# Side-chain recognition between a minibinder and OpuCA

The target was the bacterial carnitine transport ATP-binding protein OpuCA.

Target sequence: MSFVEIQNLTFSYSGTSNIIDNFSFCMDKGEIVGILGPSGRGKSTLLRLIAGLESPLKGSIVISGKTVLDAATYIPPEKRSVGMVFQDYALFPHLNVSKNIQFGLHRLSGSERAKRVQEMLELVQLRDYEKRYPHELSGGQQQRVALARALAPQPIILLMDEPFSNLDADLKEHIRGELGNILRKAGITCLFVTHDQRDVEAICDRVFTMV

Starting minibinder: QSRFDYDAFVNSDKDEESRKFKIKYLMQQFEQVLLDFDEDDEDDDDDDDDDDEIRELMKEMLEFFKEYFKKLAEKQQ

Predicted complex (target, then binder):
């Protein structure tokens, strides 16, 4: 049984041709899937639709057996339990690592938040960095903080938008390996978009090519 | 004024659609978190300055993001 089911998703901006046209896709729980394709082919738009930040012309999206979108249903983004890692990581520069990671944990008690932050720092191997600020981190370390922040609330799916585009080529191979290991340790269902085949080869269980 | 460098945060994305995506996502997350803080009847006796700092940051960032979209709408008149 598929964990994510997207059926006949169609989207365009008003007055334009369809950016996404009758798109169908599925993935299993715990699978790491990469959407591969050139820039401008709707990869980031697909993530926006899954996250609930755009509304399609037609189609449906089901995650973990729950319809988040169809002709009659729209679940808003904050209620979809979707984690996001943005291309620029979007860390809050005046908050340290610990505060960045706990940023969505407002419903936990202080002791529960502290415990969760330590679990995330262990997962991403940044235990000694909790008081550091984003400008004191390498690009790979910033990615790991963004990942920890996204995983801390225990989302049902993690979406990543071009996670390697802003990294120097010399660093990409190592950081790909680190990301893959962290995602597999977390057991998270993950969908990410990229234009670089080496990203999908290094990390993904499966690739879907978008033309 | 604000400790948050809004120009650096907004301009970290190279294209406008990615920027709008990031900001819209964060606004919706922040609005829900702030609503939860206001409606929480639980005793917040953790006495955690991090909560106050994070709450004030969310309010500050949300105001900036609202102004961002307000100015964007004015340009499209």

All structures and binding changes described here were predicted by a computational model, and none was measured.

## The aromatic core and its borders

The binder with F to Y at position 9 and F to H at position 21 was predicted to grip the target about as tightly as the starting design, which remained the current lead. In helix 1, Y9 kept the packing against target A90 and F92, reached P93 and hydrogen-bonded to the A90 backbone. In helix 2, H21 exchanged target L47 and M84 for a hydrogen bond to E54. Polar gains may have offset lost hydrophobic contact.

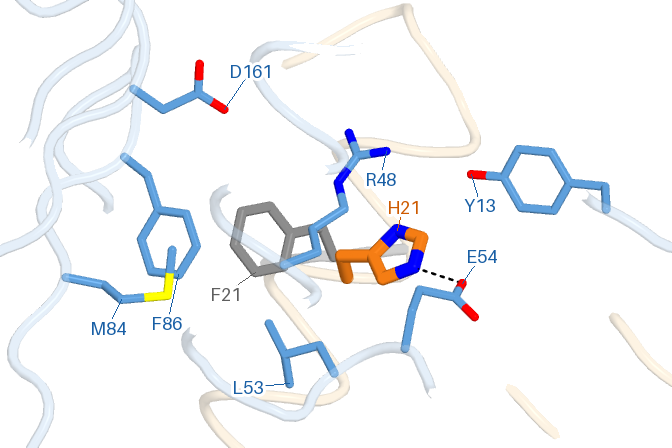
F to H at position 21 near target R48, L53, E54 and M84, with the old side chain gray, the new one orange and target residues blue. Dashes in these pictures mark polar contacts in a single prediction; some don't hold up in repeat predictions, and the text doesn't count them.

Modeled next were L to A at position 26 and Q to L at position 32, which appeared to impair binding severely. In helix 2, L26 had grazed target F92 and Q32 had rested against target E78. The variant could not be placed reliably, so its contacts offered no explanation, although leucine is generally a poor partner for a carboxylate.

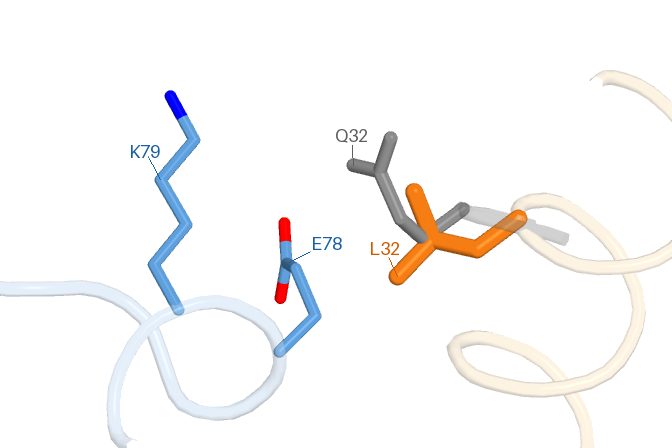
Q to L at position 32, beside target E78 and K79.

The variant with F to N at position 4 and K to N at position 22 was expected to bind less tightly than the current lead. Loop residue 4 lost its hold on target P93 and H94, the salt bridge from position 22 to target D88 became a neutral hydrogen bond, and the binder shifted. Weaker charge pairing was a plausible cause, though the edits were not separated.

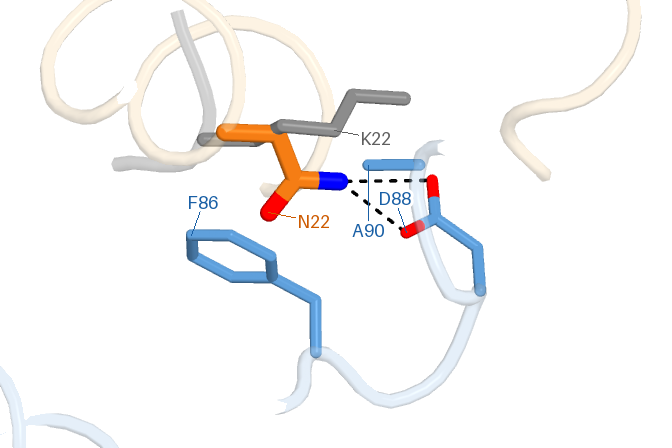
K to N at position 22, with target F86, D88 and A90.

Between the current lead and a variant with F to E at position 4, V to I at position 33 and M to A at position 58, the model preferred neither. E4 and A58 made no stable contact, but I33 reached target F103, perhaps replacing the packing that M58 had supplied from helix 3. The ring at position 4 seemed dispensable in this combination.

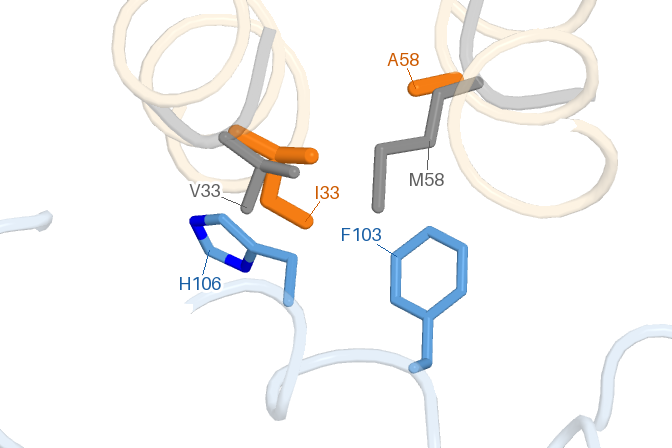
V to I at position 33 and M to A at position 58, near target F103 and H106.

With F to Y at positions 4 and 21 and D to A at position 36, predicted binding held. Y4 lay against target P93 and H135, and Y21 hydrogen-bonded to target E54. A36 still touched target H106 but gave up the hydrogen bond to it and the salt bridge to R107, suggesting that those links were either modest or compensated.

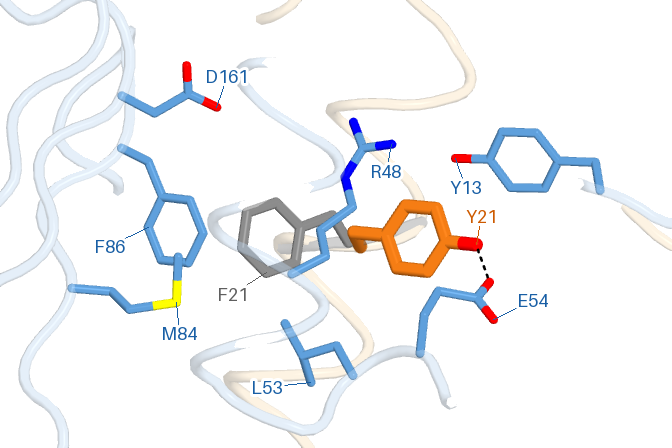
F to Y at position 21, among target R48, L53, E54 and M84.

The form carrying S to M at position 18 and D to S at positions 48 and 51 gripped about as tightly as the current lead in the model. M18 extended from helix 2 to target D161, a carboxylate to which it could donate no hydrogen bond. Loop position 48 stayed unengaged, and S51 lost the salt bridge to target R113 at no evident net cost.

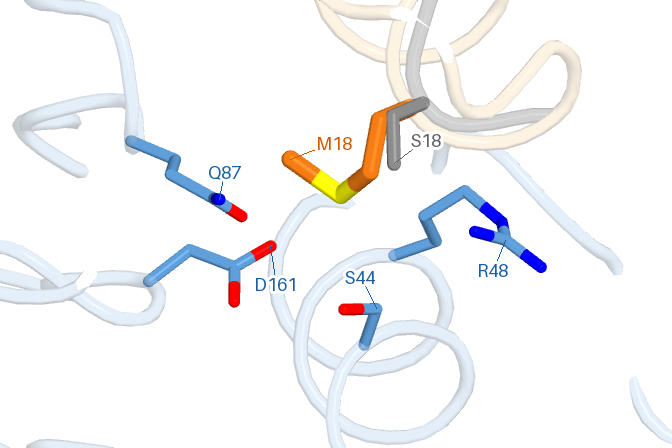
S to M at position 18, near target R48, Q87 and D161.

Modeling F to V at position 9 with F to Y at position 21 suggested impaired binding. No dependable bound arrangement emerged. Because Y21 had been tolerated earlier, suspicion fell on valine, which is less suited to helices and probably too short to cover target A90 and F92 as F9 had.

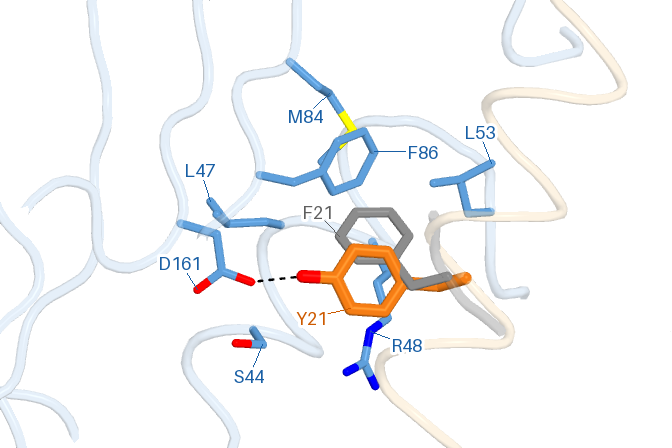
F to Y at position 21, with target L47, R48, L53 and M84.

## Helix 3 and the surface around target F103

A variant combining F to L at position 30, D to Y at position 50 and I to W at position 54 was expected to match the current lead. L30 kept target F103 but lost F92. Y50 hydrogen-bonded to the backbone of target Q102 and H106, while W54 settled against target L95 and K99. Salt bridges to target K99 and R113 disappeared, possibly cancelling what the larger rings added.

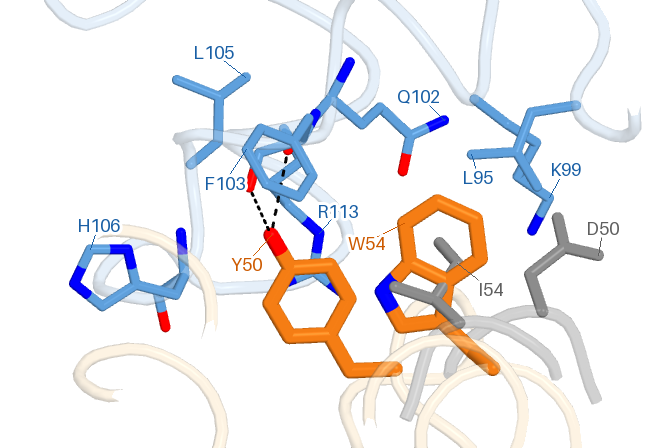
D to Y at position 50 and I to W at position 54 near target L95, K99, Q102, H106 and R113, with the old binder laid onto the new pose.

## Along helices 1 and 2

Of the current lead and the variant with S to Q at position 18 and F to Y at position 21, neither was the better predicted binder. Q18 hydrogen-bonded to target D161, and Y21 lay against target R48, L53 and F86. A polar link to that aspartate was apparently not enough in this pairing.

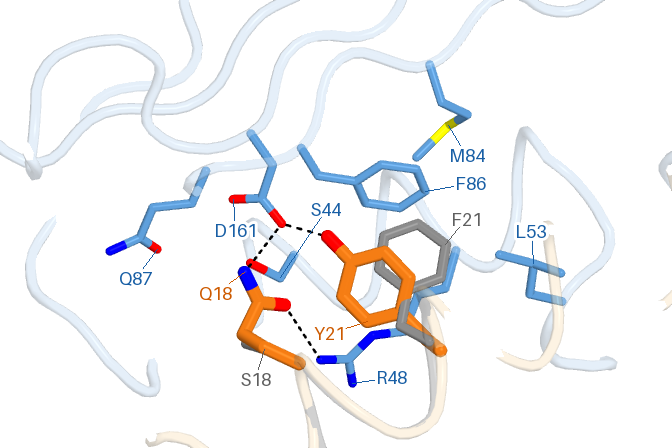
S to Q at position 18 and F to Y at position 21, with target R48, L53, F86 and D161.

For D to I at position 13 together with Y to F at position 25, computed binding worsened. The first edit removed a negative charge near target D88. The second removed the hydroxyl that had bonded to the backbone of target V82. That loss may have mattered, as may the isoleucine in a loop, but the complex was too uncertain to tell.

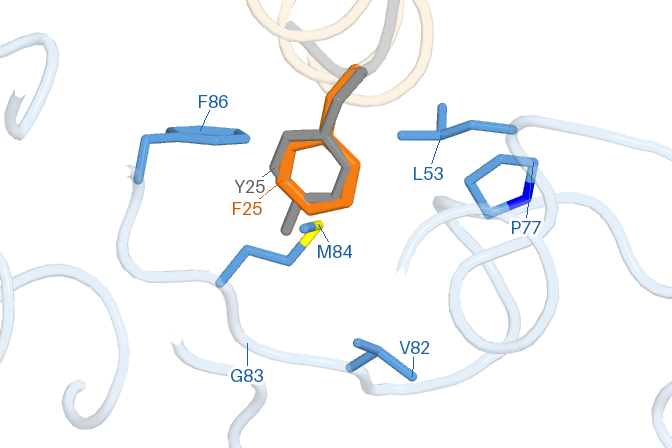
Y to F at position 25, among target L53, V82, M84 and F86.

The binder with A to E at position 8 and Q to H at position 28 was predicted to grip more tightly, and it became the current lead. E8 packed against target P93, where alanine had made no lasting contact. H28 preserved the packing on target P77 and added a hydrogen bond to E78, a dual role suited to a flat ring bearing a donor. Either edit could have supplied the gain.

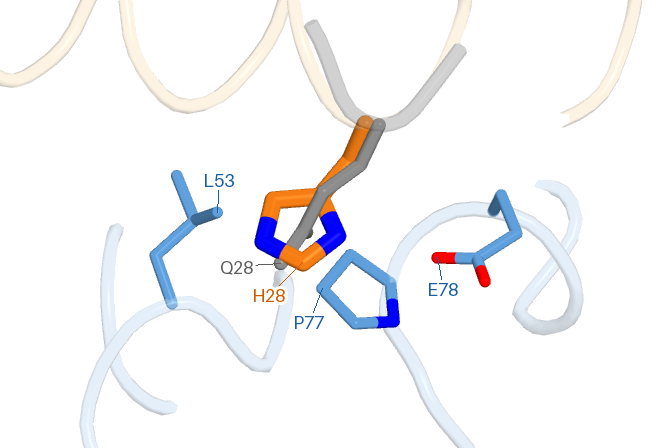
Q to H at position 28, beside target L53, P77 and E78.

Modeled on this new lead, F to I at position 9, S to D at position 18 and E to Y at position 53 appeared to impair binding greatly. The model found no trustworthy placement, leaving the cause open. The edits removed the ring lying on target A90 and F92, risked repulsion from target D161, and took away the acidic partner of target K99.

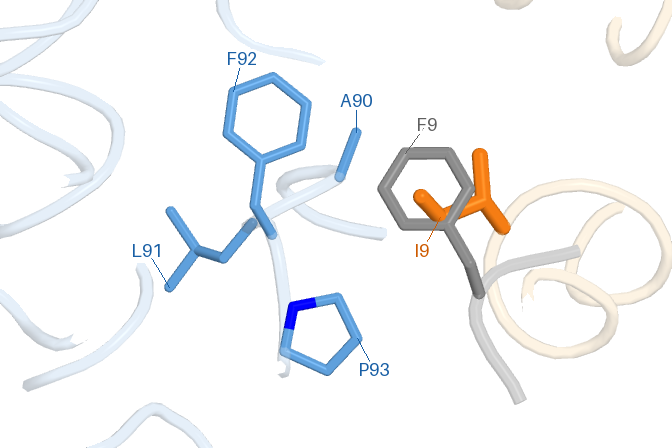
F to I at position 9, near target A90, F92 and P93.

The variant with S to Y at position 18 and L to F at position 26 was expected to bind more tightly than the current lead, and both edits were carried forward. Serine had only brushed target R48, whereas Y18 packed on target F86, Q87 and D161, hydrogen-bonding to D161 and the Q87 backbone. F26 extended leucine's contact with target F92 to F86, A90 and R149. Both rings plausibly filled underused space, though their shares were not resolved.

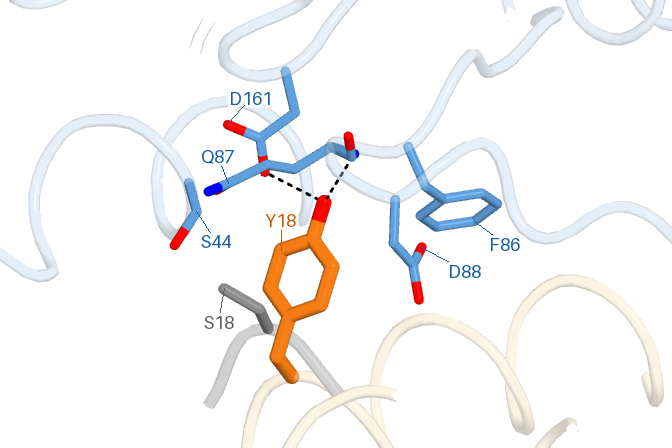
S to Y at position 18, with target F86, Q87 and D161.

Between the current lead and a variant with Y to N at position 25, F to M at position 30 and M to H at position 58, the better predicted binder was the lead. N25 retained only target F86, losing L53, M84 and the bond to V82, while M30 lost target F92. A new hydrogen bond from H58 to the backbone of target F103 apparently could not repay the missing aromatic packing.

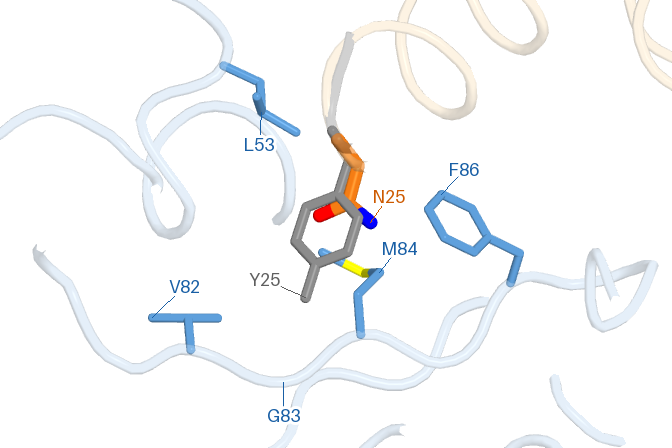
Y to N at position 25, among target L53, V82, M84 and F86.

With H to K at position 28 and M to F at position 61, predicted binding worsened. K28 stayed on target P77 but lost the hydrogen bond to E78, despite its complementary charge. In helix 3, M61 had fitted against target F92, H94 and F103, whereas phenylalanine only skimmed F92. A flexible chain may have suited that site better than a rigid ring.

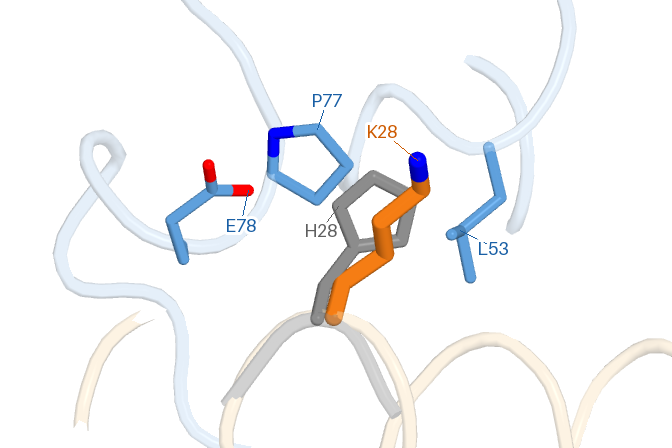
H to K at position 28, beside target P77 and E78.

## The patch around target L53

The form with F to Y at position 21 and I to Q at position 54 was computed to grip about as tightly as the current lead. Y21 gained a hydrogen bond to target D161 as binder Y18 lost its own, which suggested a simple exchange of donors. Q54 remained at the fringe of the interface, and new hydrogen bonds elsewhere brought no net advantage.

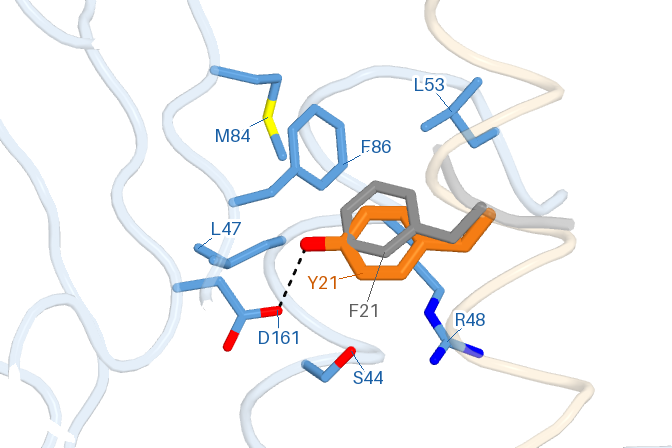
F to Y at position 21, near target R48, M84, F86 and D161.

When modeled together, D to S at position 5, S to A at position 12 and K to R at position 24 appeared to leave binding unaffected, and the lead stood. R24 formed a salt bridge with target E54 and a hydrogen bond to the L53 backbone. In possible counterbalance, A12 lost the hydrogen bond to target D88, and binder E8 left target P93.

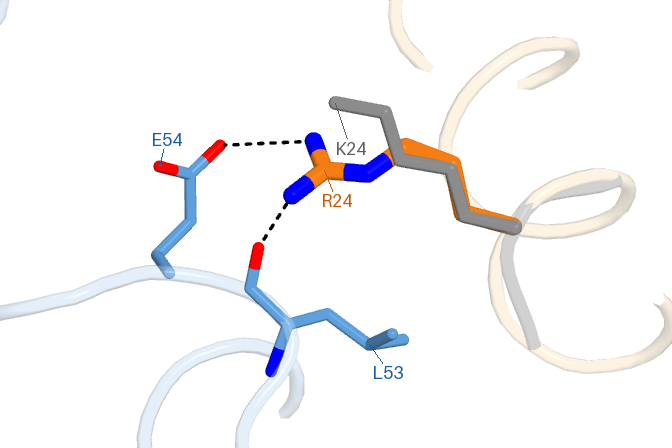
K to R at position 24, with target L53 and E54.

The variant with D to A at position 13, E to D at position 17 and Y to W at position 25 was expected to bind more tightly, and it became the current lead. A13 removed an acid and hydrogen-bonded through its backbone to target D88. E17 had lain near the like charge of target E54, whereas the shorter D17 formed salt bridges with target R41 and R48. W25 gave up the bond to the target V82 backbone but spread across A51 and V82 as well as L53, M84 and F86. Charge matching and broader packing may both have contributed.

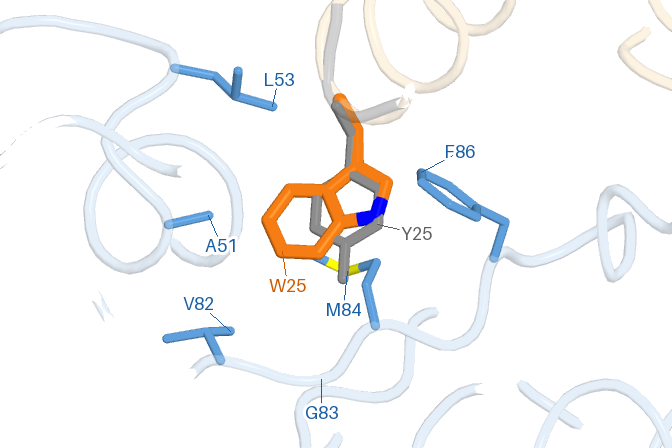
Y to W at position 25, among target A51, L53, V82, M84 and F86.

## The interface as a whole

This last variant was the best overall, with a confidently modeled interface and far better predicted binding than the start. It carried the new residues E8, A13, D17, Y18, W25, F26 and H28.

Final sequence: QSRFDYDEFVNSAKDEDYRKFKIKWFMHQFEQVLLDFDEDDEDDDDDDDDDDEIRELMKEMLEFFKEYFKKLAEKQQ

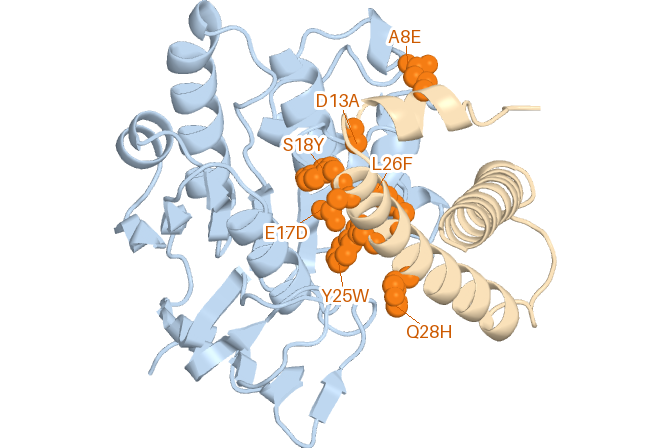
The final complex, with the target pale blue, the binder pale orange and side chains that differ from the start as orange spheres.

The predictions favored an aromatic face on helix 2, with Y18, F21, W25 and F26 gathered around target F86, supported by binder F9, F30 and a flexible M61 on target F92. Position 18 fared best with a ring that could also hydrogen-bond, and position 25 with a broad one. Position 21 accepted F, Y or H. Around this core, the favored designs paired binder D17 with target R41 and R48, binder K22 with target D88, and binder H28 with target E78. Salt bridges from binder positions 36 and 51 seemed more negotiable.

The predictions disfavored variants with a branched aliphatic residue at position 9, a small one at 25 or 26, a neutral one at 22, lysine at 28 or phenylalanine at 61. Since every variant combined edits, these preferences remained inferences. Added hydrogen bonds often left predicted binding unchanged, while every improvement joined new polar contacts to wider packing.